User: Which surface of the target, a DUF1876 domain-containing protein, does this antibody Fv cover?

Target: METSYSFTTVRVDPDGTSHISVHLIPDRQMSVYCSDGGHRAQIAFIHAGANVTITPTNPESPTAEDLVTARRLAELFGRYAAEVERLHTLNGTSTPRESAA

Starting design: VH: EVQLQQSGAELVRPGASVKLSCTASGFNISEAEMHWVKQRPEQGLEWIGRILLLMDDLRYAPKFQDKATITADTSSNTAYLQLSSLTSEDTAVYYCTRVRITVEGLEVYWGQGTTLTVSS VL: DIQMTQTTSSLSASLGDRVTISCRASQDISNKLNWYQQKPDGTVKLLIYYASNLASGVPSRFSGSGSGTDYSLTISNLEQEDIATYFCQQTYLGTSTFGGGTKLEIK

Predicted structure:
Amino acid sequence: METSYSFTTVRVDPDGTSHISVHLIPDRQMSVYCSDGGHRAQIAFIHAGANVTITPTNPESPTAEDLVTARRLAELFGRYAAEVERLHTLNGTSTPRESAA
Amino acid sequence: EVQLQQSGAELVRPGASVKLSCTASGFNISEAEMHWVKQRPEQGLEWIGRILLLMDDLRYAPKFQDKATITADTSSNTAYLQLSSLTSEDTAVYYCTRVRITVEGLEVYWGQGTTLTVSS
Amino acid sequence: DIQMTQTTSSLSASLGDRVTISCRASQDISNKLNWYQQKPDGTVKLLIYYASNLASGVPSRFSGSGSGTDYSLTISNLEQEDIATYFCQQTYLGTSTFGGGTKLEIK
């Protein structure tokens, strides 16, 4: 059985304020579900017990601001992919297998 | 490891109803995209519908909207296909499938199929 | 609803041949087109997803192409194990339709 790894940290300050950090480390076991033709807009990432969902502020009737935000997120994931590619290309000269995934 | 175990063969009379089951192991059906597919002898595949509980999304092909009811039970990790007002046209093998979109691509896993025979 | 047409219902070819199976959608499906192989024993396997992506574990002699309404599955260097029926499937906007299938036989 392959073991998937992602983690969440929670820090609680003395006044009861919580700070949550979620670190998704995608591998073959991660599932991604995006709505397609439904009545709600959403995308979900499911990995290692975590379920992370992104929706517009109004999932059934997204606002103009929701559209702008969705388009910006798509652009930023494109930039993320470019960074992964750049680092992968550099890895071709030193071959640490863990980074090539 | 992912497995889909479908219920055994059914022989039913015209006019009756039947409920076919598909029990999942290796994943939670509450977070899975489950489909049903019909195949009559010597014929092609027909998509019946899908249920995706995570998205509150239940869809049917137009041909099956008045014939089929797809449900799921998260406590038993089982998807169901109920067929009503059975006729000889419903005699077929019925498959359940799990569809998953991953970072590495699309995966489709097929159950073994359940044979339904509608005969008097 | 979206109709999927495979105009060739059966096809005979020789070992080593290159064959192309066509599939046409009644409207643009934005490359949401999958190809499946069903062996004579009933076993079904995904070959190609989203028009041109090879599914995991599928030999590279299989390839998919097309866009819009017209799609093709190409099998190069036919082998005996490729005796099967091949189905296209559209998955555009949360619904699905299969084509009628193309049965491939080896002469």
């Amino acid at each position: 059985m392959e073991t998937s790894y992602s983690f969440t940290t929670v820090r609680v300050d003395p006044d009861g304020t919580s700070h949550i950090s979620v670190h998704l480390i995608p591998d073959r076991q991660m599932s991604v579900y995006c709505s397609d033709g439904g009545h709600r807009a959403q995308i979900a990432f499911i990995h290692a017990g975590a379920n992370v969902t992104i929706t517009p502020t109004n999932p059934e009737s997204p606002t103009a601001e929701d559209l702008v935000t969705a388009r910006r997120l798509a652009e930023l994931f494109g930039r993320y992919a470019a960074e992964v590619e750049r680092l992968h290309t550099l890895n071709g000269t030193s071959t640490p297998r863990e980074s090539a995934a | 490891e992912v497995q889909l175990q479908q219920s055994g063969a059914e022989l039913v009379r015209p006019g009756a109803s039947v409920k076919l089951s598909c029990t999942a192991s290796g994943f939670n059906i509450s977070e899975a995209e489950m489909h049903w597919v019909k195949q009559r002898p010597e014929q092609g595949l027909e998509w019946i519908g899908r249920i995706l509980l995570l998205m509150d999304d239940l869809r049917y092909a137009p041909k099956f909207q008045d014939k089929a009811t797809i449900t799921a039970d998260t406590s038993s990790n089982t998807a169901y296909l109920q067929l009503s007002s059975l006729t000889s046209e419903d005699t077929a093998v019925y498959y359940c499938t799990r569809v998953r979109i991953t970072v590495e691509g699309l995966e489709v896993y097929w159950g073994q199929g359940t044979t339904l025979t509608v005969s008097s | 609803d979206i109709q999927m047409t495979q105009t060739t219902s059966s096809l005979s070819a020789s070992l080593g041949d290159r064959v192309t199976i066509s599939c046409r959608a009644s409207q643009d499906i934005s490359n949401k087109l999958n190809w499946y192989q069903q062996k004579p024993d009933g076993t079904v396997k995904l070959l190609i997803y989203y028009a041109s992506n090879l599914a995991s574990g599928v030999p590279s002699r299989f390839s998919g192409s097309g866009s819009g309404t017209d799609y093709s599955l190409t099998i190069s260097n036919l082998e005996q194990e490729d005796i099967a029926t091949y189905f296209c499937q559209q998955t555009y906007l949360g619904t699905s339709t299969f084509g009628g299938g193309t049965k491939l036989e080896i002469k």

Expert: It covers the target strand from S31 to C34, the loops on either side, which carry R28, Q29 and D36, and a neighbouring patch around Q42 and I46. All structures and outcomes here come from computation, not measurement. Numbering runs sequentially along each chain.

Heavy-chain E31, E33, L52, L54 and M55 surround target Y33, while heavy-chain I101 pairs backbones with target V32. Each candidate is built on and compared with the best design so far, called the template.

User: Does heavy-chain R59L + heavy-chain R100H + light-chain G94Q weaken or strengthen the association?

Expert: Heavy-chain R59 and light-chain G94 hydrogen-bond to target D36, and heavy-chain R100 to target Q29 and S31. The substitutions greatly weaken the predicted association. No reliable binding arrangement emerges. Disrupting polar anchors at both ends of the strand may be why, but no single substitution can be blamed.

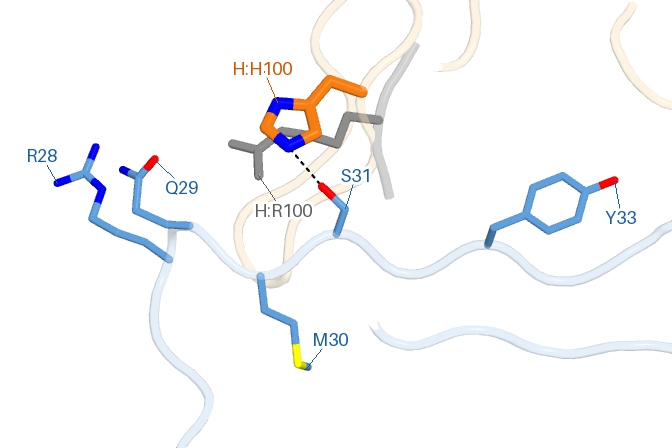
Heavy-chain R100H, with the old side chain gray, the new one orange, and target R28, Q29, M30, S31 and Y33 blue. Dashes in these pictures mark polar contacts in a single prediction; the text counts only contacts that most of the models share.

User: If heavy-chain T102L goes in, is the complex more or less stable?

Expert: The threonine only grazes target R28 and M30. The complex is predicted to be more stable, and this candidate becomes the template. Leucine rests against target S31, and heavy-chain V103 settles against target M30, although contacts to target Y33 and G37 are lost elsewhere. The larger residue may seat the heavy-chain CDR3 loop better along the strand.

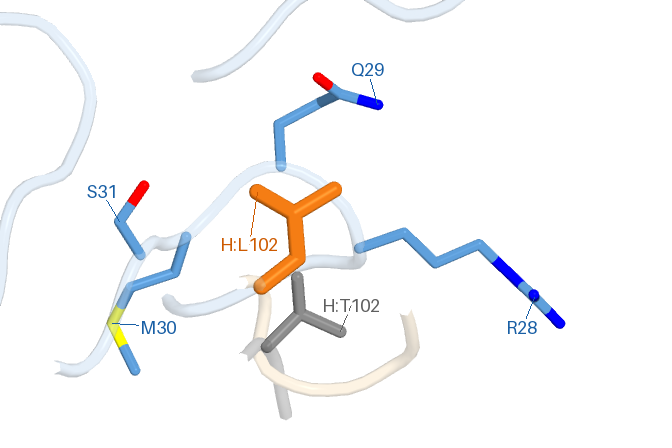
Heavy-chain T102L beside target R28, Q29, M30 and S31.

User: Does heavy-chain R100L + light-chain G94D improve complementarity?

Expert: The arginine bonds to target Q29 and S31, while the glycine now just brushes target D36. No, predicted binding worsens sharply, leaving no dependable model of the complex. Leucine cannot supply arginine's hydrogen bonds, and aspartate might repel target D36, so either could contribute.

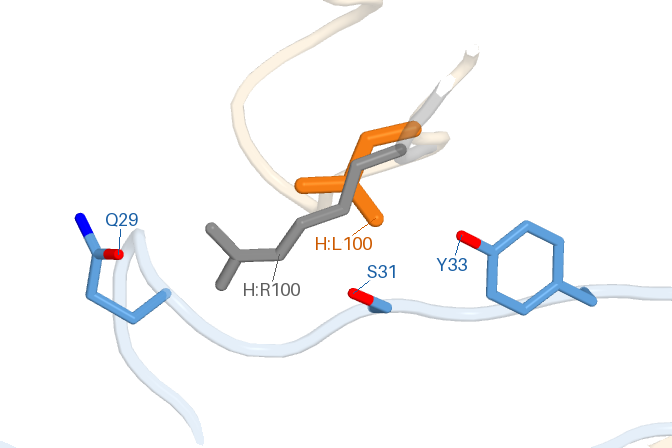
Heavy-chain R100L with target Q29, S31 and Y33.

User: Rate heavy-chain R100W alone: helps, hurts, or neutral?

Expert: Arginine reaches both the backbone and side chain of target Q29, as well as S31. The substitution hurts predicted binding. Tryptophan still bonds to target S31 but not Q29, and the salt bridge from heavy-chain E104 to target R28 disappears. A rigid ring with one donor probably cannot replace arginine's fan of donors.

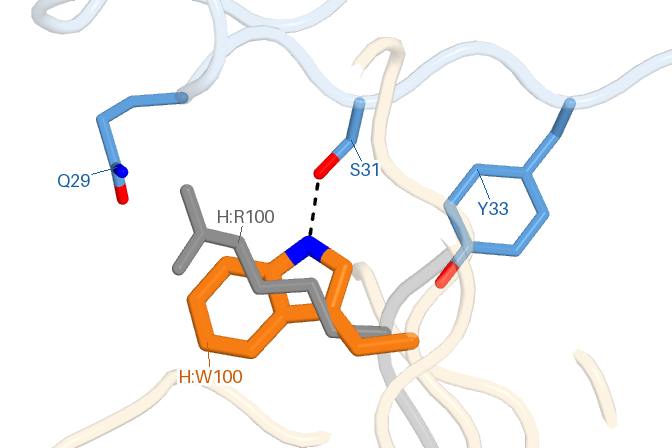
Heavy-chain R100W near target Q29, S31 and Y33.

User: Is heavy-chain M55N + heavy-chain V103I + light-chain L93K positive, negative, or null for affinity?

Expert: The methionine lies across target Y33, C34, S35 and Q42, the valine pairs backbones with target M30, and the leucine skims target D36. Null, most likely, in the prediction, so the template stays. Asparagine retains only target Q42, isoleucine keeps the backbone bond and adds target R28 and V32, and lysine remains peripheral. Gains and losses may cancel.

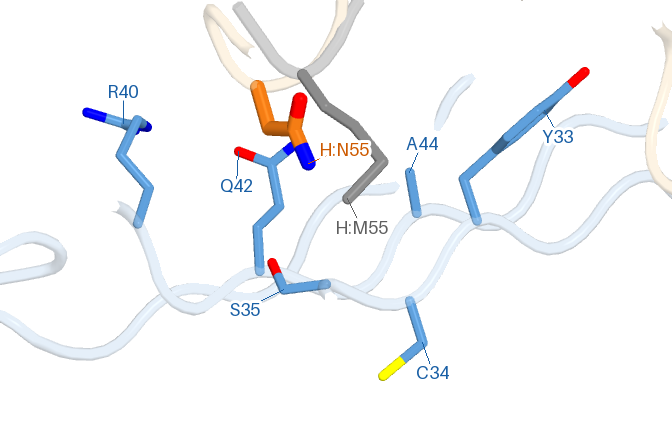
Heavy-chain M55N among target Y33, C34, S35 and Q42.

User: Does heavy-chain L54Y weaken or strengthen the association?

Expert: The leucine sits against target A44 and I46. Tyrosine is predicted to weaken it. The ring touches the same residues, but heavy-chain E31 loses its backbone bond to target Y33, and heavy-chain E33 loses contact with that tyrosine too. The extra bulk seems to displace its neighbours.

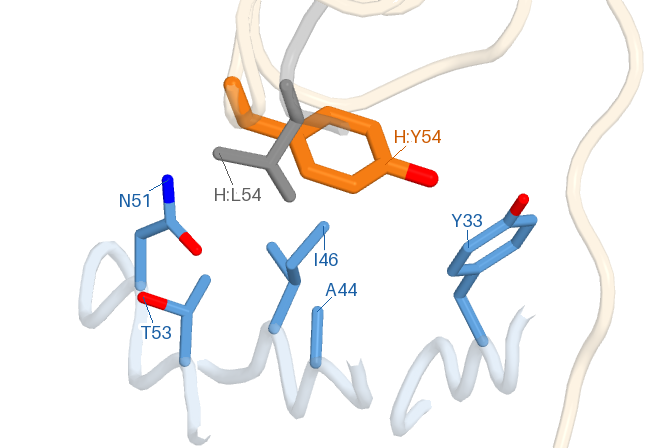
Heavy-chain L54Y facing target Y33, A44 and I46.

User: With heavy-chain R100P, is the complex more or less stable?

Expert: This removes the arginine bonded to target Q29 and S31. The computed complex is far less stable, with no trustworthy placement of the binder. Proline has no hydrogen-bond donor and may also distort the loop that pairs with the target strand.

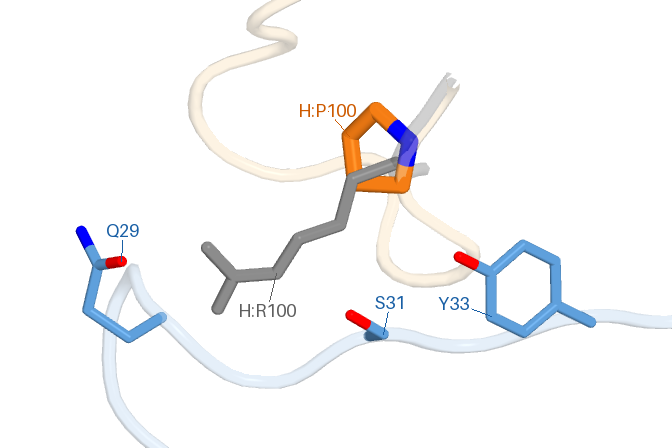
Heavy-chain R100P laid onto the template's pose, with target Q29, S31 and Y33.

User: Does heavy-chain R59E improve the fit at the interface?

Expert: The arginine hydrogen-bonds to the backbone of target D36. No, modelled binding worsens. Glutamate bonds to target H39 instead, and light-chain K32 gains a salt bridge to target D36, but heavy-chain contacts with target Y33, S35 and A44 drop away. Reversing the charge near an acidic loop may shift the binder off its central contacts.

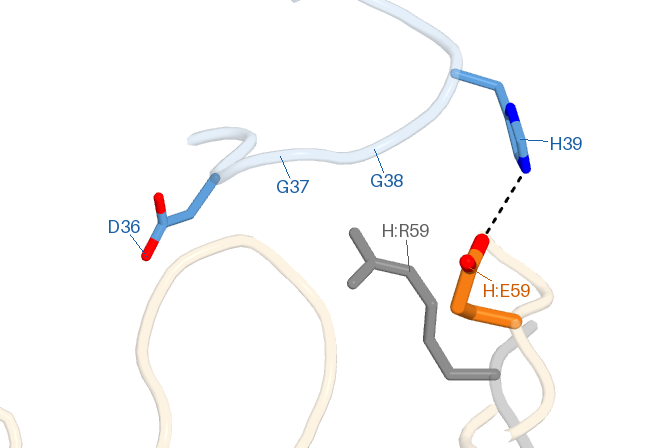
Heavy-chain R59E beside target D36, G37, G38 and H39.

User: Does heavy-chain L102H help, hurt, or make no difference?

Expert: The leucine leans on target S31. The substitution is predicted to be neutral and is not kept. Histidine makes only glancing contact with target R28 and M30 through V32, but heavy-chain R100 gains a bond to the backbone of target R28, and light-chain G94 one to target D36. These may compensate, so leucine's own contact seems replaceable.

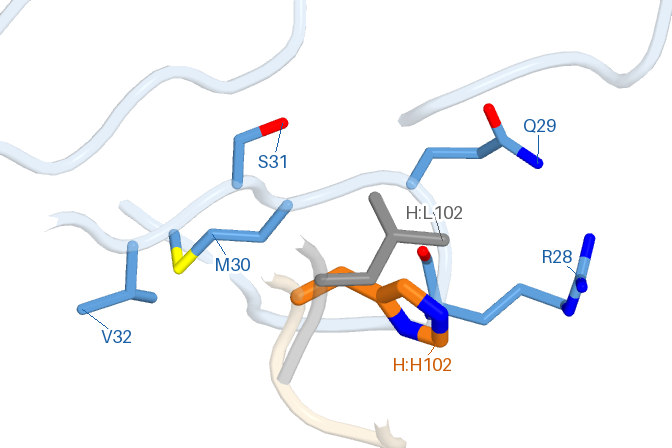
Heavy-chain L102H along target R28 through V32.

User: Rate heavy-chain E31F+D56P+I101L as positive, negative, or null for affinity.

Expert: The glutamate touches target I46 and bonds to target N51 and, through its backbone, Y33. The aspartate hardly reaches target H39, R40 and Q42. The isoleucine pairs with target V32 and touches Y33. Negative, most likely, for predicted affinity. Phenylalanine meets target I46 and N51 without the hydrogen bonds, proline stays marginal, and leucine keeps target V32 but leaves Y33. A looser hold on that tyrosine is a plausible shared cause.

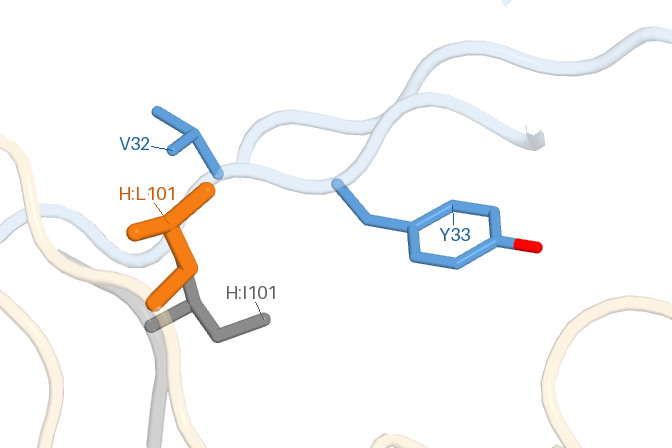
Heavy-chain I101L with target V32 and Y33.

User: Is the association weaker or stronger with heavy-chain R100Y?

Expert: The template's arginine links target Q29 and S31. The predicted association is weaker. Tyrosine lies against target S31, but the bonds to Q29 vanish. As with tryptophan, covering the surface apparently does not make up for them.

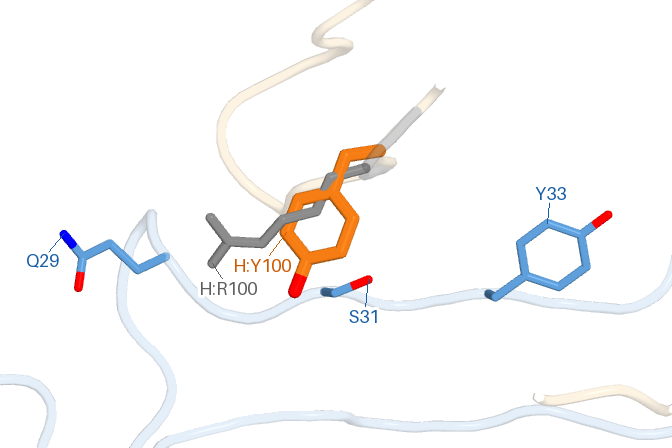
Heavy-chain R100Y next to target Q29, S31 and Y33.

User: Would heavy-chain M55L + heavy-chain R59H + light-chain G94K make the complex more or less stable?

Expert: The methionine spans target Y33 to S35 and Q42, the arginine bonds to target D36, and the glycine scarcely meets it. Less stable, by prediction. Leucine trades target C34 and S35 for A44, histidine loses the D36 bond, and lysine contacts target G37. Losing the arginine's bond may matter, as with heavy-chain R59E, but the effects are not separable.

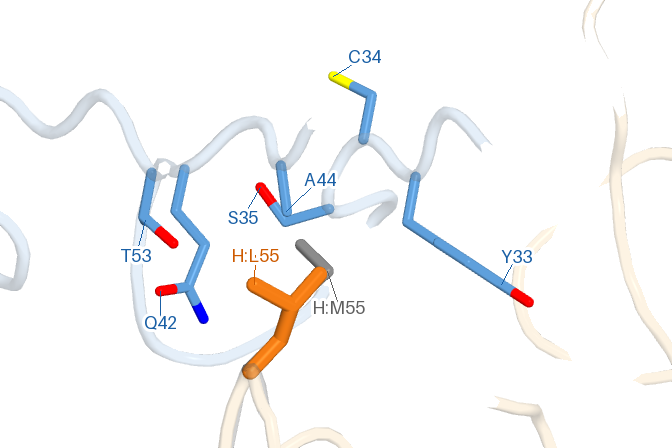
Heavy-chain M55L among target Y33, C34, S35, Q42 and A44.

User: Does heavy-chain E31Q+L52M improve complementarity?

Expert: The glutamate engages target Y33, I46 and N51, and the leucine touches target Y33. No, predicted binding is essentially unchanged, and the template stands. Glutamine contacts only target N51, while methionine stays on Y33. A new backbone bond from heavy-chain V99 to target Y33 may offset the losses.

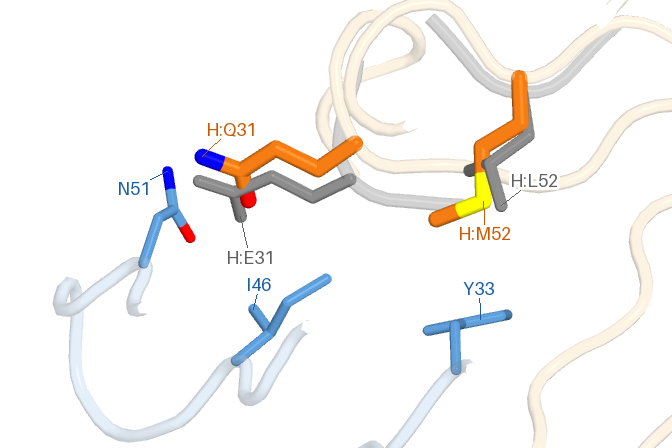
Heavy-chain E31Q+L52M with target Y33, I46 and N51.

User: Rate heavy-chain L54N + heavy-chain L102G + light-chain L93G: helps, hurts, or neutral?

Expert: The first leucine covers target A44 and I46, the second meets target S31, and the third grazes target D36. The combination hurts predicted binding badly. There is no credible bound structure to explain it, though stripping nonpolar surface and loosening two loops with glycine could both be costly.

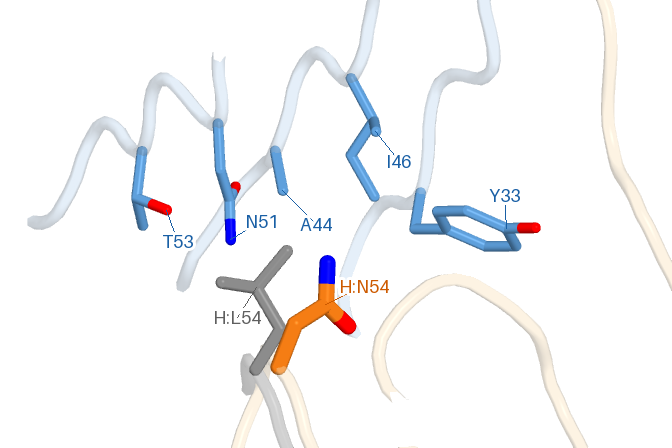
Heavy-chain L54N near target Y33, A44 and I46.

User: For affinity, is heavy-chain A32V+E33I+M55F positive, negative, or null?

Expert: The alanine hardly meets target Y33, the glutamate rests on it, and the methionine covers target Y33, C34, S35 and Q42. The expected effect is positive, and this candidate becomes the template. Valine stays marginal, isoleucine gives target Y33 a nonpolar neighbour, and phenylalanine extends methionine's footprint to target I43 and A44, although heavy-chain L54 leaves target I46. Fuller hydrophobic burial is a likely reason, but no substitution earns the credit alone.

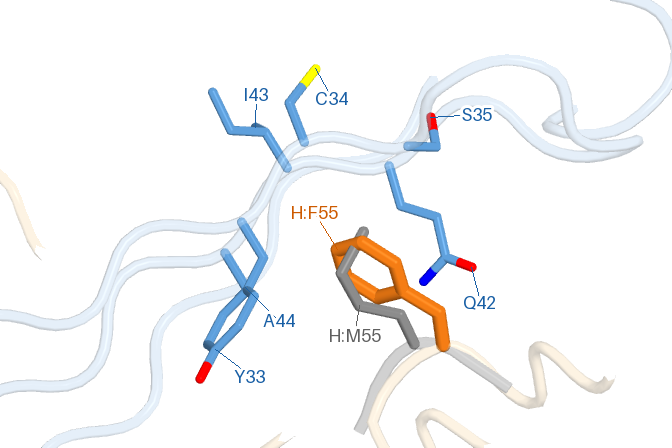
Heavy-chain M55F with target Y33 through S35 and Q42 through A44.

User: Does heavy-chain F55Y weaken or strengthen the association?

Expert: The phenylalanine bridges target Y33 through S35 and Q42 through A44. Tyrosine weakens the modelled association. It bonds to target N51 and reaches I46, leaving C34, S35 and I43, while heavy-chain E31, I33 and I101 lose interactions with target Y33. Accommodating the hydroxyl probably draws the ring out of place.

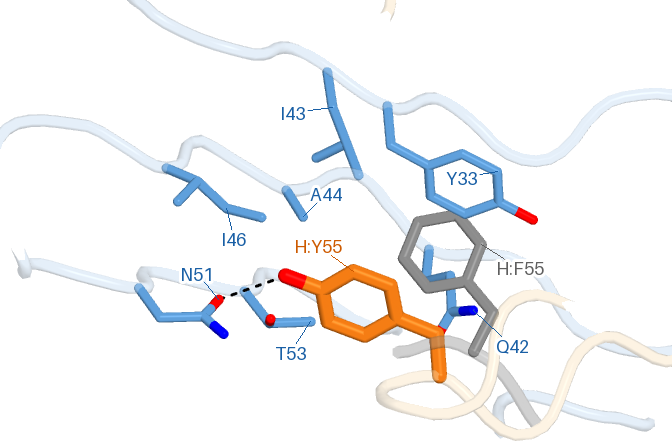
Heavy-chain F55Y beside target Y33, Q42, A44, I46 and N51.

User: If heavy-chain L52F+E104L goes in, is the complex more or less stable?

Expert: In this template the leucine has no consistent target contact, and the glutamate forms a salt bridge with target R28. The complex is predicted to be more stable, so both substitutions are kept. Phenylalanine reaches target Y33, the new leucine only brushes target R28, and heavy-chain V103 gains contact with target V32. The added packing may outweigh the salt bridge, though neither substitution is seen alone.

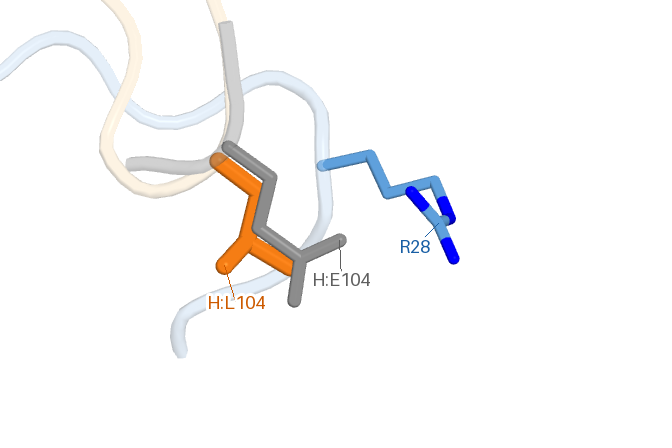
Heavy-chain E104L beside target R28.

User: Which design is best overall?

Expert: The one carrying heavy-chain A32V+E33I+L52F+M55F+T102L+E104L, with the light chain unchanged. Its predicted binding is far better than the starting design's, and its interface is modelled with confidence.

Final design: VH: EVQLQQSGAELVRPGASVKLSCTASGFNISEVIMHWVKQRPEQGLEWIGRIFLLFDDLRYAPKFQDKATITADTSSNTAYLQLSSLTSEDTAVYYCTRVRILVLGLEVYWGQGTTLTVSS VL: DIQMTQTTSSLSASLGDRVTISCRASQDISNKLNWYQQKPDGTVKLLIYYASNLASGVPSRFSGSGSGTDYSLTISNLEQEDIATYFCQQTYLGTSTFGGGTKLEIK

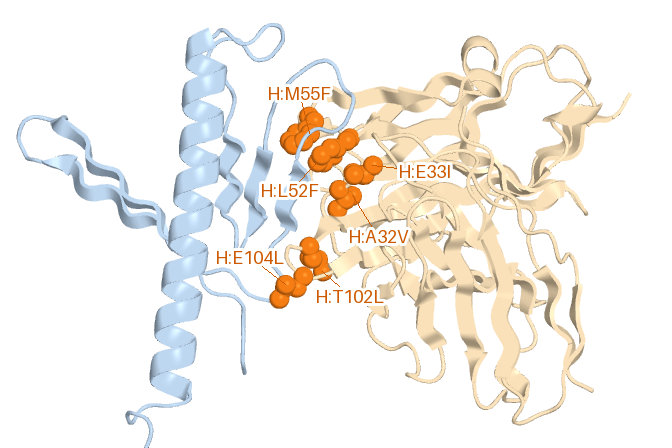
The whole final complex, with the target pale blue, the binder pale orange, and side chains that differ from the start as orange spheres.

User: What does this target want from a binder?

Expert: The predictions favor a nonpolar centre between two polar anchors. Heavy-chain I33, F52, F55 and I101 enclose target Y33, with F55 reaching across to target I43 and A44. Heavy-chain I101 and V103 pair backbones with target V32 and M30. Between them, at heavy-chain position 102, leucine is preferred to threonine, and histidine does about as well as leucine.

Arginine is favored at both anchors: heavy-chain R100 for target Q29 and S31, and heavy-chain R59 for the backbone of target D36. Every candidate replacing either has poorer predicted binding, whereas the salt bridge to target R28 appears expendable.

The predictions also disfavor tyrosine at heavy-chain position 54 or 55, and swapping several interface leucines for small or polar residues at once. New peripheral contacts do not appear to repay a looser hold on target Y33.